# Editing an antibody against TEN1

The target is mammalian TEN1, a subunit of the CST complex, which helps maintain telomeres. The site is a patch of strands and neighboring loops where hydrophobic side chains lie beside charged ones.

The target sequence: MMLPKPGTYYLPWEVSAGQVPDGSTLRTFGRLCLYDMIQSRVTLMAQHGSDQHQVLVCTKLVEPFHAQVGSLYIVLGELQHQQDRGSVVKARVLTCVEGMNLPLLEQAIREQRLYKQERGGSQ

The starting binder, an antibody Fv: VH: QVQLQQSGPRLVRPSQTLSLTCAISGDSINGDGGASSWIRQSPSRGLEWLGRTFYKSEWYNDYAVSVKSRITVNPDTSRNQFTLQLNSVTPEDTALYYCARGSYDESLSGYALEYWGQGTLVTVSS VL: QSALTQPASVSGSPGQSITISCTGTSSDVIFNFFVSWYQQHPDKAPKVLLYELKKRPSGVSSRFSGSKSGNTASLTISGLQAEDQADYHCSSLSSNNTVVFGGGTKLTVL

Predicted starting complex, target first:
């Protein structure tokens, strides 16, 4: 029996900036702004400061997929670097998460990182 | 060497249906990641995308809001062609009609229109 | 009005660089990452010059380049040549996956 690996949470702007190693299993989030059914691709958007960031998601493994445009999604999958477009997340899970508090999730991710660094990362 | 060849009448009377055909060579109409579109061009409206058909386990259509109630785009896999039907035409539907087909790769949506037919000027007049 | 706004005309002299803008509404700006540019000579079908903002198909000169700033995409033609005299159209996607075109820009080479 094969279970999906628990993915490390990355903030969407970290994914768009290329900070996730190729092939890594990750979780991230964003608002679904476009579902390109022809190419099996979803664009998630996230605001950080004055900038908007895009996370491209391949939907081939989760089709048939019924997109709710404008809704918040969490994706779990593996990162694949693409030569001219940065990266795409090959989704194994792509789930609409209504009611999630993004500022609290972002804060929790940052606090979990600080906790890990205080206990292990500096040694 | 994808080529698109258009055919159909150049004159259509008001209230009738405009029908055009686009034959594809060098590519399969149901090819993975492909989409087949109709576009028209007039001096008053410029280029206007009308709609498309594409295959993803089954056939799908997307249509421009402006014509959605009157348009049908149908694939014909046996002849490797697709048709435009625009119902209830008026003189405002007079335009140069093009068919077009997108190119494909992981970094490109099927929305870029790489291959175009030669164009058919259709006049809607009594 | 079109959801994508282009200037009606631009002009330049041979050897100069010129820029043609394509500006979207706020909702269409989210999707202008998929901006394509088409060149159209008289009595000819449009020809794709750029797709996905700045990618060039095989056979398109590197004199054509694309960029974006805010909700405005730009086509830049460097080293302007007489044969560049044509109409130029931008396109993008709407939020419902339909294609929209700008009004077109007539480029005159002086």
């Amino acid at each position: 029996m094969m279970l999906p690996k628990p993915g490390t949470y990355y903030l969407p702007w970290e994914v768009s900036a290329g900070q996730v190693p190729d092939g890594s299993t990750l979780r991230t989030f964003g608002r679904l702004c476009l579902y390109d059914m022809i190419q099996s691709r979803v664009t998630l958007m996230a605001q950080h400061g004055s900038d908007q960031h895009q996370v491209l998601v391949c939907t081939k493994l989760v089709e048939p997929f019924h997109a709710q445009v404008g809704s918040l999604y969490i994706v779990l999958g593996e990162l694949q670097h693409q030569q001219d477009r940065g990266s795409v997340v090959k989704a194994r899970v792509l789930t609409c998460v209504e009611g999630m508090n993004l500022p609290l999730l972002e804060q929790a991710i940052r606090e979990q990182r600080l906790y890990k660094q205080e206990r292990g990362g500096s040694q | 060497q994808v080529q698109l060849q258009q055919s159909g009448p150049r004159l259509v009377r008001p209230s009738q249906t405009l029908s055009l055909t686009c034959a594809i060579s060098g590519d399969s109409i149901n090819g993975d990641g492909g989409a087949s579109s109709w576009i028209r061009q007039s001096p008053s409206r410029g280029l206007e995308w009308l709609g498309r058909t594409f295959y993803k386990s089954e056939w799908y259509n997307d249509y421009a809001v402006s014509v959605k109630s009157r348009i049908t785009v149908n694939p014909d896999t046996s002849r490797n062609q697709f048709t435009l039907q625009l119902n209830s035409v008026t003189p405002e539907d007079t335009a140069l009609y093009y068919c077009a087909r997108g190119s494909y790769d992981e970094s490109l949506s099927g929305y870029a229109l790489e291959y175009w037919g030669q164009g058919t000027l259709v006049t809607v007049s009594s | 009005q079109s959801a994508l706004t282009q200037p009606a005309s631009v002009s330049g002299s041979p050897g100069q660089s010129i820029t043609i803008s394509c500006t979207g509404t706020s909702s269409d700006v989210i999707f202008n990452f998929f901006v394509s540019w088409y060149q159209q000579h008289p009595d000819k079908a449009p020809k794709v010059l750029l797709y996905e903002l700045k990618k060039r198909p095989s056979g398109v000169s590197s004199r054509f380049s694309g960029s974006k700033s805010g909700n405005t995409a730009s086509l830049t033609i460097s080293g302007l040549q007489a044969e560049d005299q044509a109409d130029y159209h931008c396109s993008s996607l709407s939020s419902n996956n339909t294609v929209v075109f700008g009004g077109g820009t007539k480029l005159t080479v002086l």

Every structure and outcome described here is predicted by computation, and none has been measured in an experiment. Binder residues are marked VH or VL, and numbering runs sequentially along each chain instead of following an antibody scheme.

At the start, CDR-H2 lies against the target's loop residues M37 and I38. CDR-L1 covers target C33, L34 and M45 on the strands, while CDR-L2 meets target D84 and R85 in another loop. Each trial edits the best design so far, called the baseline, and is compared with it.

1. What happens when VL E52S and VL N97G are made together? VL E52, in CDR-L2, rests against target R85 and forms a salt bridge with it, while VL N97, in CDR-L3, hydrogen-bonds to the backbone of target Y35. The pair ranks about level with the baseline and is not kept. The serine has no lasting contact with the target, and the glycine only grazes target L34. The lost polar interactions may bring little net gain, since water competes for such groups, though the trial cannot separate the two edits.

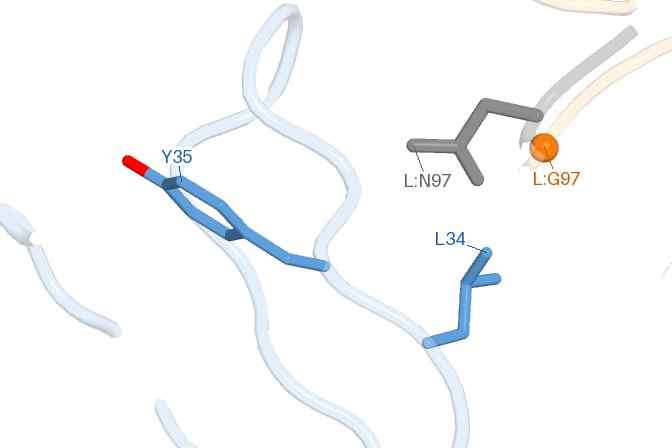
VL N97G is shown with target L34 and Y35, the old side chain in gray, the new in orange and the target residues in blue. Here and below, any dashes link polar atoms that lie close in one sampled model; the text follows the consensus of the predictions, so the two can differ.

2. VH G33, in CDR-H1, hydrogen-bonds through its backbone to target Q39. What does VH G33F do by placing a ring there? Computed binding hardly moves, and the glycine stays. The phenylalanine leans on target K60, but the bond to Q39 is gone, so one modest interaction may simply have replaced another.

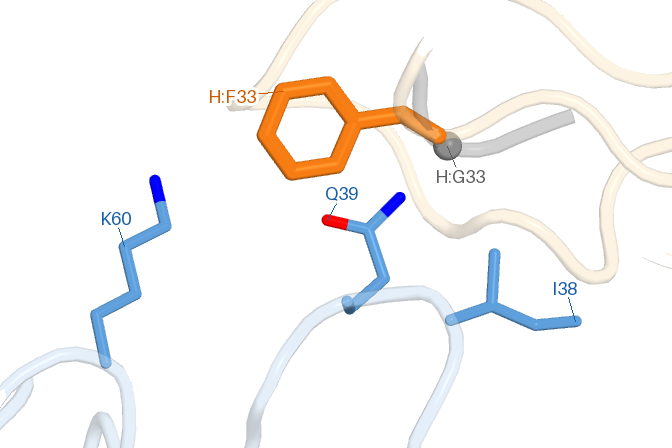
VH G33F is shown with target I38, Q39 and K60.

3. VL F34, in CDR-L1, lies against target L34. How does the design respond to VL F34Y, which adds a hydroxyl to the ring? It scores above the baseline, and the edit is carried forward. The tyrosine still meets target L34 and now also touches and hydrogen-bonds to target D36, while elsewhere VL K55 stops packing against target R85. Tyrosine probably suits this spot because it offers a ring to the leucine and a hydrogen-bond donor to the aspartate nearby.

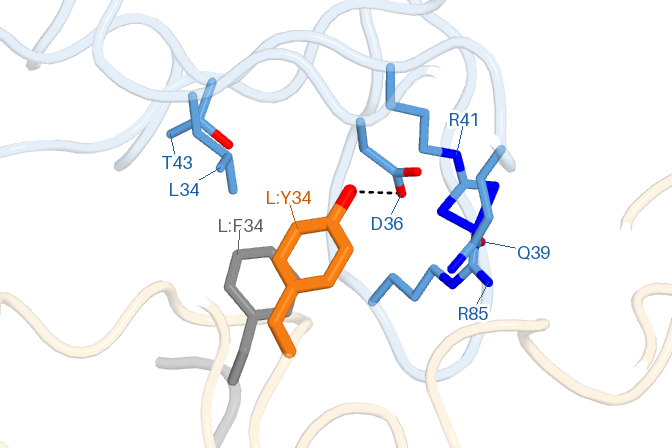
VL F34Y is shown with target L34, D36, Q39, R41, T43 and R85.

4. VL Y34 now spans target L34 and D36, with a hydrogen bond to the latter. What follows from VL Y34L, which puts a branched aliphatic side chain in its place? Computed binding goes down, so the tyrosine remains. The new leucine only brushes target L34 and has no contact with D36, and VH Y111 comes away from target I38. Hydrophobic character alone seems insufficient here, as leucine has neither the reach of the ring nor its hydroxyl.

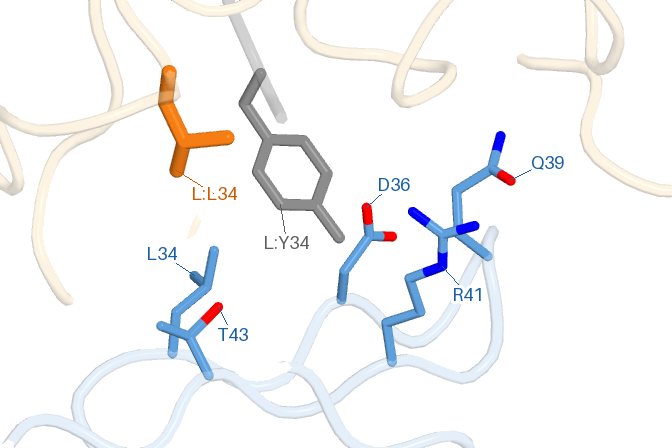
VL Y34L is shown with target L34, D36, Q39, R41 and T43.

5. In the current baseline, VL I30 of CDR-L1 makes a backbone hydrogen bond to target Q54. Where does VL I30M, with its longer and more flexible side chain, leave the design? It scores much like the baseline, and the isoleucine is retained. The methionine makes no persistent contact with the target, which suggests that this particular backbone bond can be lost at little cost.

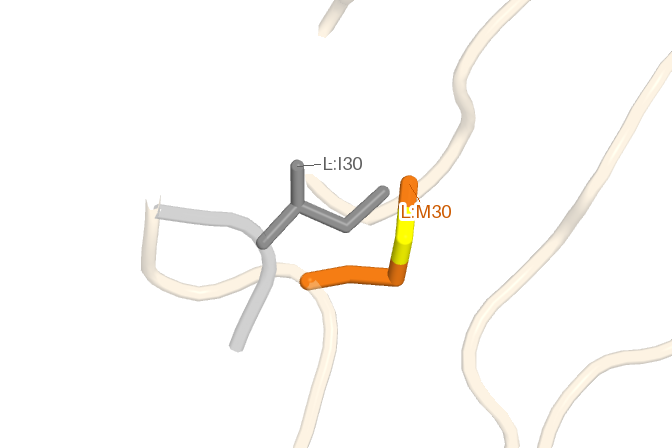
VL I30M is shown, with no target residue near enough to draw.

6. VL S94, in CDR-L3, only skims target L34. What comes of introducing a negative charge with VL S94D? The variant underperforms the baseline in silico and is set aside. The aspartate skims L34 just as the serine does, while VH E106 gains a backbone hydrogen bond to target R85 and VL K55 settles against R85 again. These contacts do not explain the decline. One possibility is that a charge is costly to accommodate so near a hydrophobic patch.

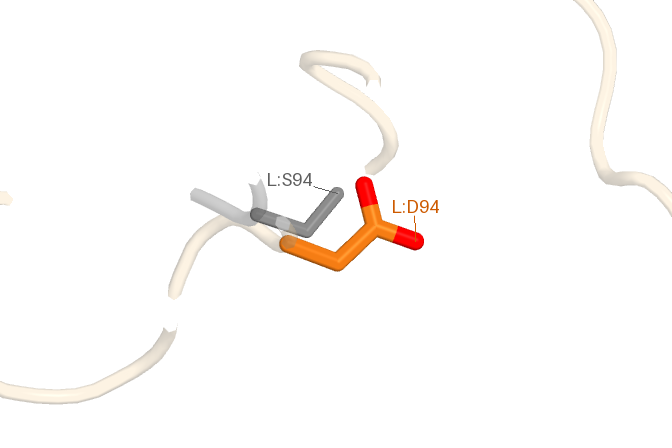
VL S94D is shown, with no target residue close enough to include.

7. How does VL I30N fare, putting a small polar side chain on the residue whose backbone bonds to target Q54? It ranks lower than the baseline, and the isoleucine again stays. The asparagine has no stable contact with the target. Methionine loses the same bond without penalty, however, so that loss is unlikely to be the whole reason. A reading that fits both edits is that a hydrophobic side chain here helps CDR-L1 hold its shape.

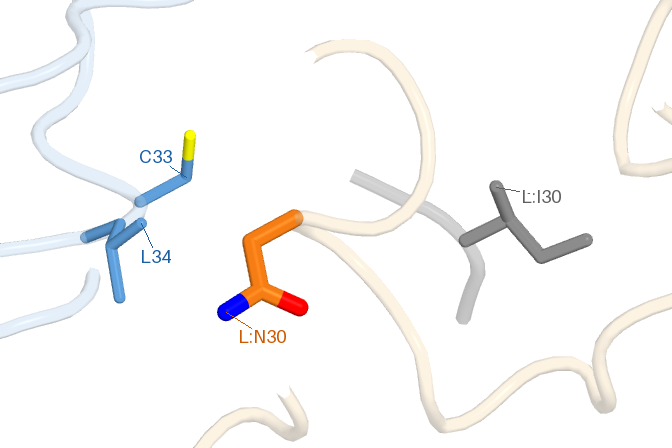
VL I30N is shown with target C33 and L34, the old binder laid onto the new pose.

8. VL N32, in CDR-L1, touches target Q54 and bonds to it through the backbone, while VL S95, in CDR-L3, lightly brushes target C33 and L34. What is the effect of VL N32D together with VL S95G? Computed binding is essentially unchanged, and neither edit is adopted. Both new residues repeat the contacts of the old ones. This is plausible, since aspartate has nearly the shape of asparagine and the serine has little contact to lose.

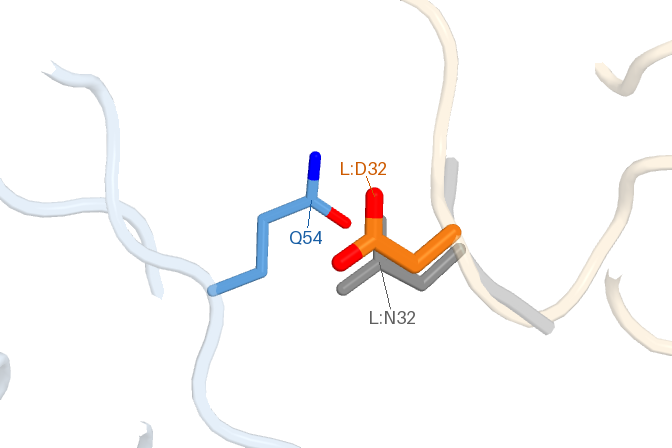
VL N32D is shown with target Q54.

9. VL F33, in CDR-L1, rests on target L56, a strand residue. What happens when VL F33A trims its side chain to a methyl group? The design outperforms the baseline in silico and takes its place. The alanine still rests on L56, so this contact does not require a ring. Perhaps the phenylalanine is bulkier than the space comfortably allows, and the smaller residue lets the loop sit more easily against the strand.

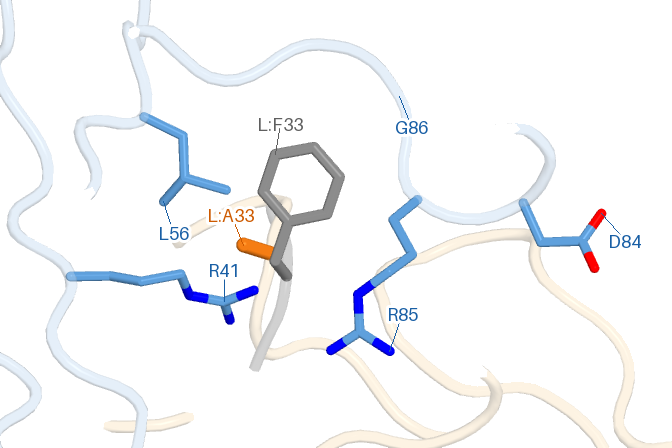
VL F33A is shown with target R41, L56, D84, R85 and G86.

10. With VL A33 lying against target L56, what does VL A33G do by trimming the side chain further? This variant scores below the baseline, and the alanine is kept. The glycine loses L56 and makes only glancing contact with target R41. The methyl group appears to supply useful packing, and glycine may also loosen the loop. Of the three residues seen here, the small hydrophobic one ranks highest.

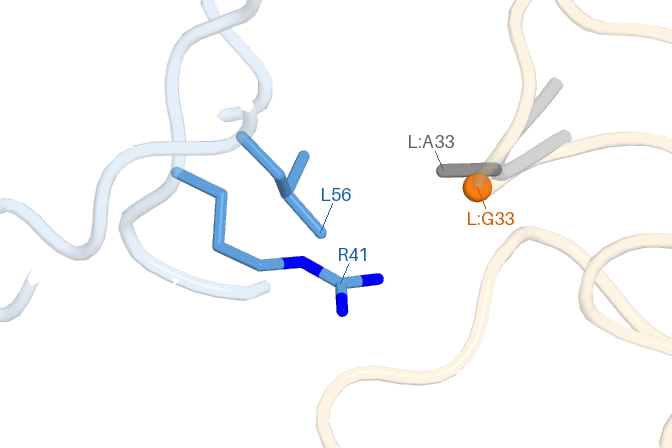
VL A33G is shown with target R41 and L56.

11. VH D105, in CDR-H3, has no regular contact with the target. VL Y34 lies against target L34 and D36 and, in this baseline, hydrogen-bonds to both D36 and R41. How do VH D105E and VL Y34I fare together? Computed binding goes down sharply, and both are discarded. The glutamate remains out of contact, while the isoleucine scarcely reaches target L34 and makes neither bond. VH Y111 also loses a hydrogen bond to target D36, and VL F31 lifts off target L34 and T43. Losing the tyrosine is the likelier cause, given the leucine result, but a contribution from the VH edit cannot be excluded.

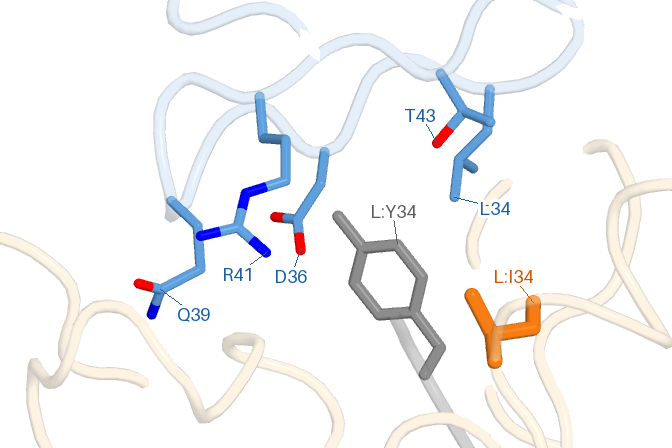
VL Y34I is shown with target L34, D36, Q39, R41 and T43.

12. What about VL Y34F alone, which keeps the ring that meets target L34 and removes the hydroxyl that bonds to target D36 and R41? The design ranks far lower than the baseline, so the tyrosine stays. The phenylalanine contacts only L34. Although VL N97 gains packing against that leucine, VH Y111 leaves target I38, VL V29 leaves target M45, and VL I30 loses its backbone bond to target Q54. This edit isolates the hydroxyl, and the spread of changes suggests that its bonds help position the wider interface.

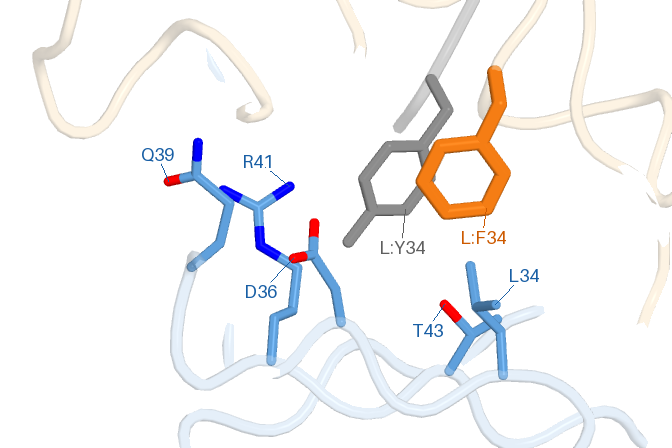
VL Y34F is shown with target L34, D36, Q39, R41 and T43.

13. VL V35, in CDR-L1, makes no sustained contact with the target, whereas VL K55, in CDR-L2, lies against target D84 and R85, close to the positive charge of R85. What results from VL V35L with VL K55R? Computed binding goes up, and both edits enter the baseline. The leucine stays out of contact and the arginine keeps the same neighbors, including the like charge, so the contacts leave the gain unexplained. Arginine's broad, flat end may fit this loop better, or leucine may support CDR-L1 from within, but neither edit can be credited alone.

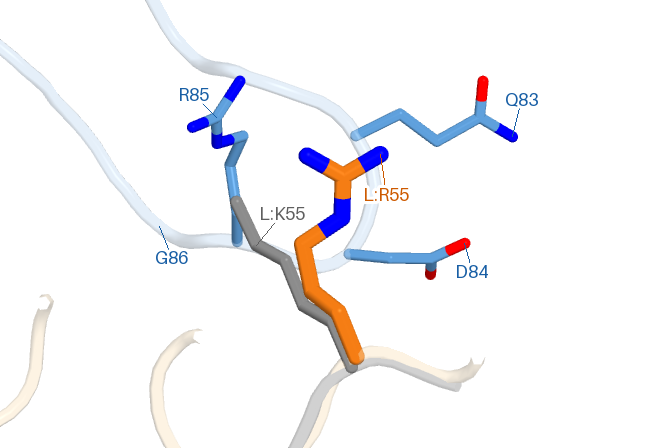
VL K55R is shown with target Q83, D84, R85 and G86.

14. VH N30 sits in CDR-H1 without a consistent partner on the target. What does shortening it with VH N30S do? The design ranks alongside the baseline, which is left as it is. The serine finds no partner either, and exchanging small polar residues away from the contact surface probably changes little.

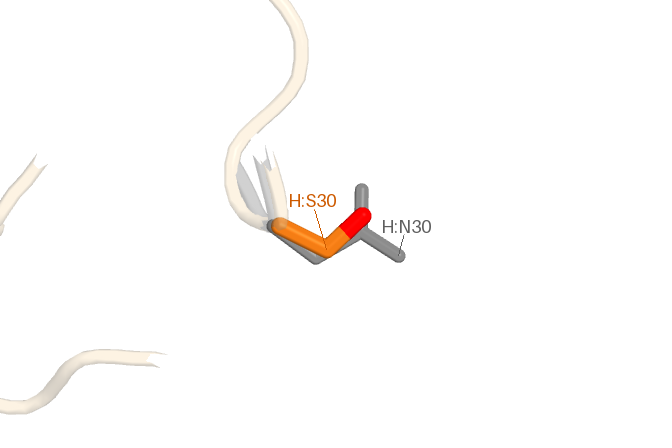
VH N30S is shown, with no target residue near enough to draw.

15. VH S57 belongs to CDR-H2, the loop that meets target M37 and I38, but does not itself engage the target. How does VH S57G turn out? It scores about even with the baseline and is not carried forward. The glycine also stays clear of the target, and the loop apparently tolerates the added flexibility.

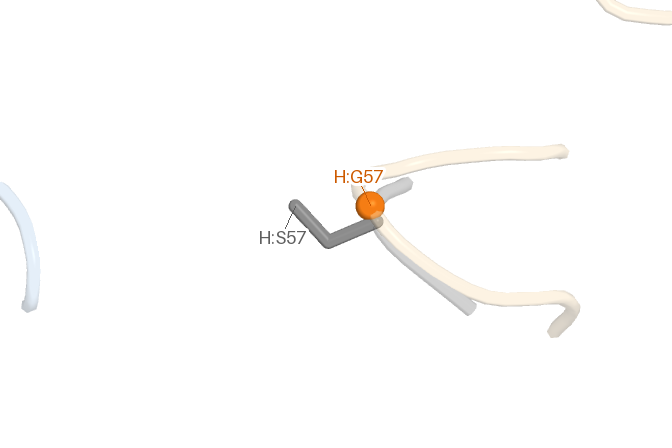
VH S57G is shown, with no target residue close enough to appear.

16. VH S109, in CDR-H3, grazes target Q39, and VL Y34 lies against target L34 and D36 with a hydrogen bond to D36. What happens with VH S109K and VL Y34Q? The pair scores far below the baseline and is dropped. The lysine still only grazes Q39, while the glutamine keeps a hydrogen bond to D36 but loses the tyrosine's packing. Elsewhere, VH K56 gains a salt bridge with target E63, and VH R52 comes off target I38. A bond to D36 without the ring seems not to be enough, although the added lysine may share the blame.

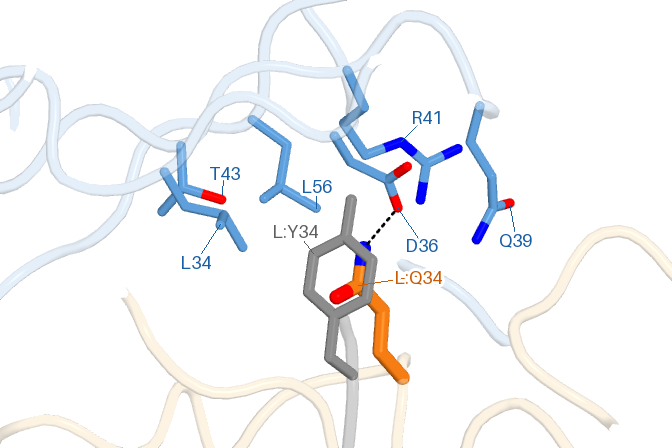
VL Y34Q is shown with target L34, D36, Q39, R41, T43 and L56.

The best design overall comes from trial 13. It carries VL F33A, F34Y, V35L and K55R, ranks far higher than the starting design, and has a confidently predicted interface.

Its sequence: VH: QVQLQQSGPRLVRPSQTLSLTCAISGDSINGDGGASSWIRQSPSRGLEWLGRTFYKSEWYNDYAVSVKSRITVNPDTSRNQFTLQLNSVTPEDTALYYCARGSYDESLSGYALEYWGQGTLVTVSS VL: QSALTQPASVSGSPGQSITISCTGTSSDVIFNAYLSWYQQHPDKAPKVLLYELKRRPSGVSSRFSGSKSGNTASLTISGLQAEDQADYHCSSLSSNNTVVFGGGTKLTVL

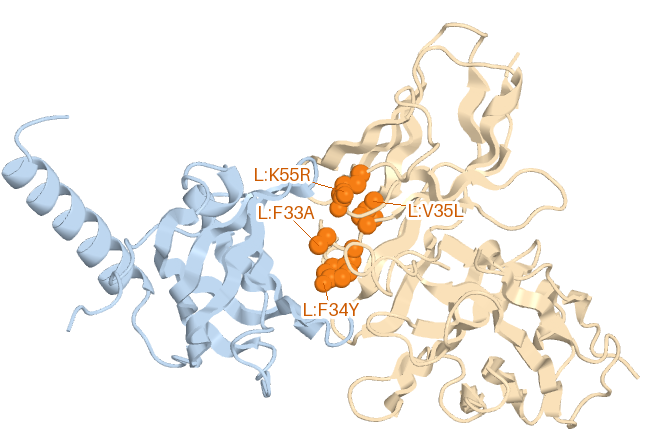
The whole final complex is shown with the target in pale blue, the binder in pale orange and the side chains that differ from the start as orange spheres.

What, then, does TEN1 want from a binder? The predictions most clearly favor tyrosine at VL 34, with a ring against target L34 and a hydroxyl bonded to target D36. Next to it, they favor a small hydrophobic side chain at VL 33, where alanine meets target L56. VL 30 does better with isoleucine or methionine than with asparagine, and VL L35 and R55 are favored as a pair, with the arginine lying against target D84 and R85.

The rest of the modelled interface includes several residues that no trial edits, so their individual worth is unknown. VH R52, F54, K56 and Y60 gather around target M37 and I38, with VH K56 bonding to target S40 and the M37 backbone. VL F31 covers target C33, L34 and T43, and VL L93 joins it on L34. Polar contacts run from VL I30 and N32 to target Q54, from VL E52 to target R41 and R85, and from VL N97 to the backbone of target Y35, though each of these binder positions tolerates a substitution in an earlier baseline.

The predictions argue against giving up either the ring or the hydroxyl at VL 34, and against phenylalanine or glycine at VL 33, asparagine at VL 30 and aspartate at VL 94. They are indifferent to the small edits tried at VH 30 and VH 57, and favor attention to the size and chemistry of the CDR-L1 side chains that face the target's strands.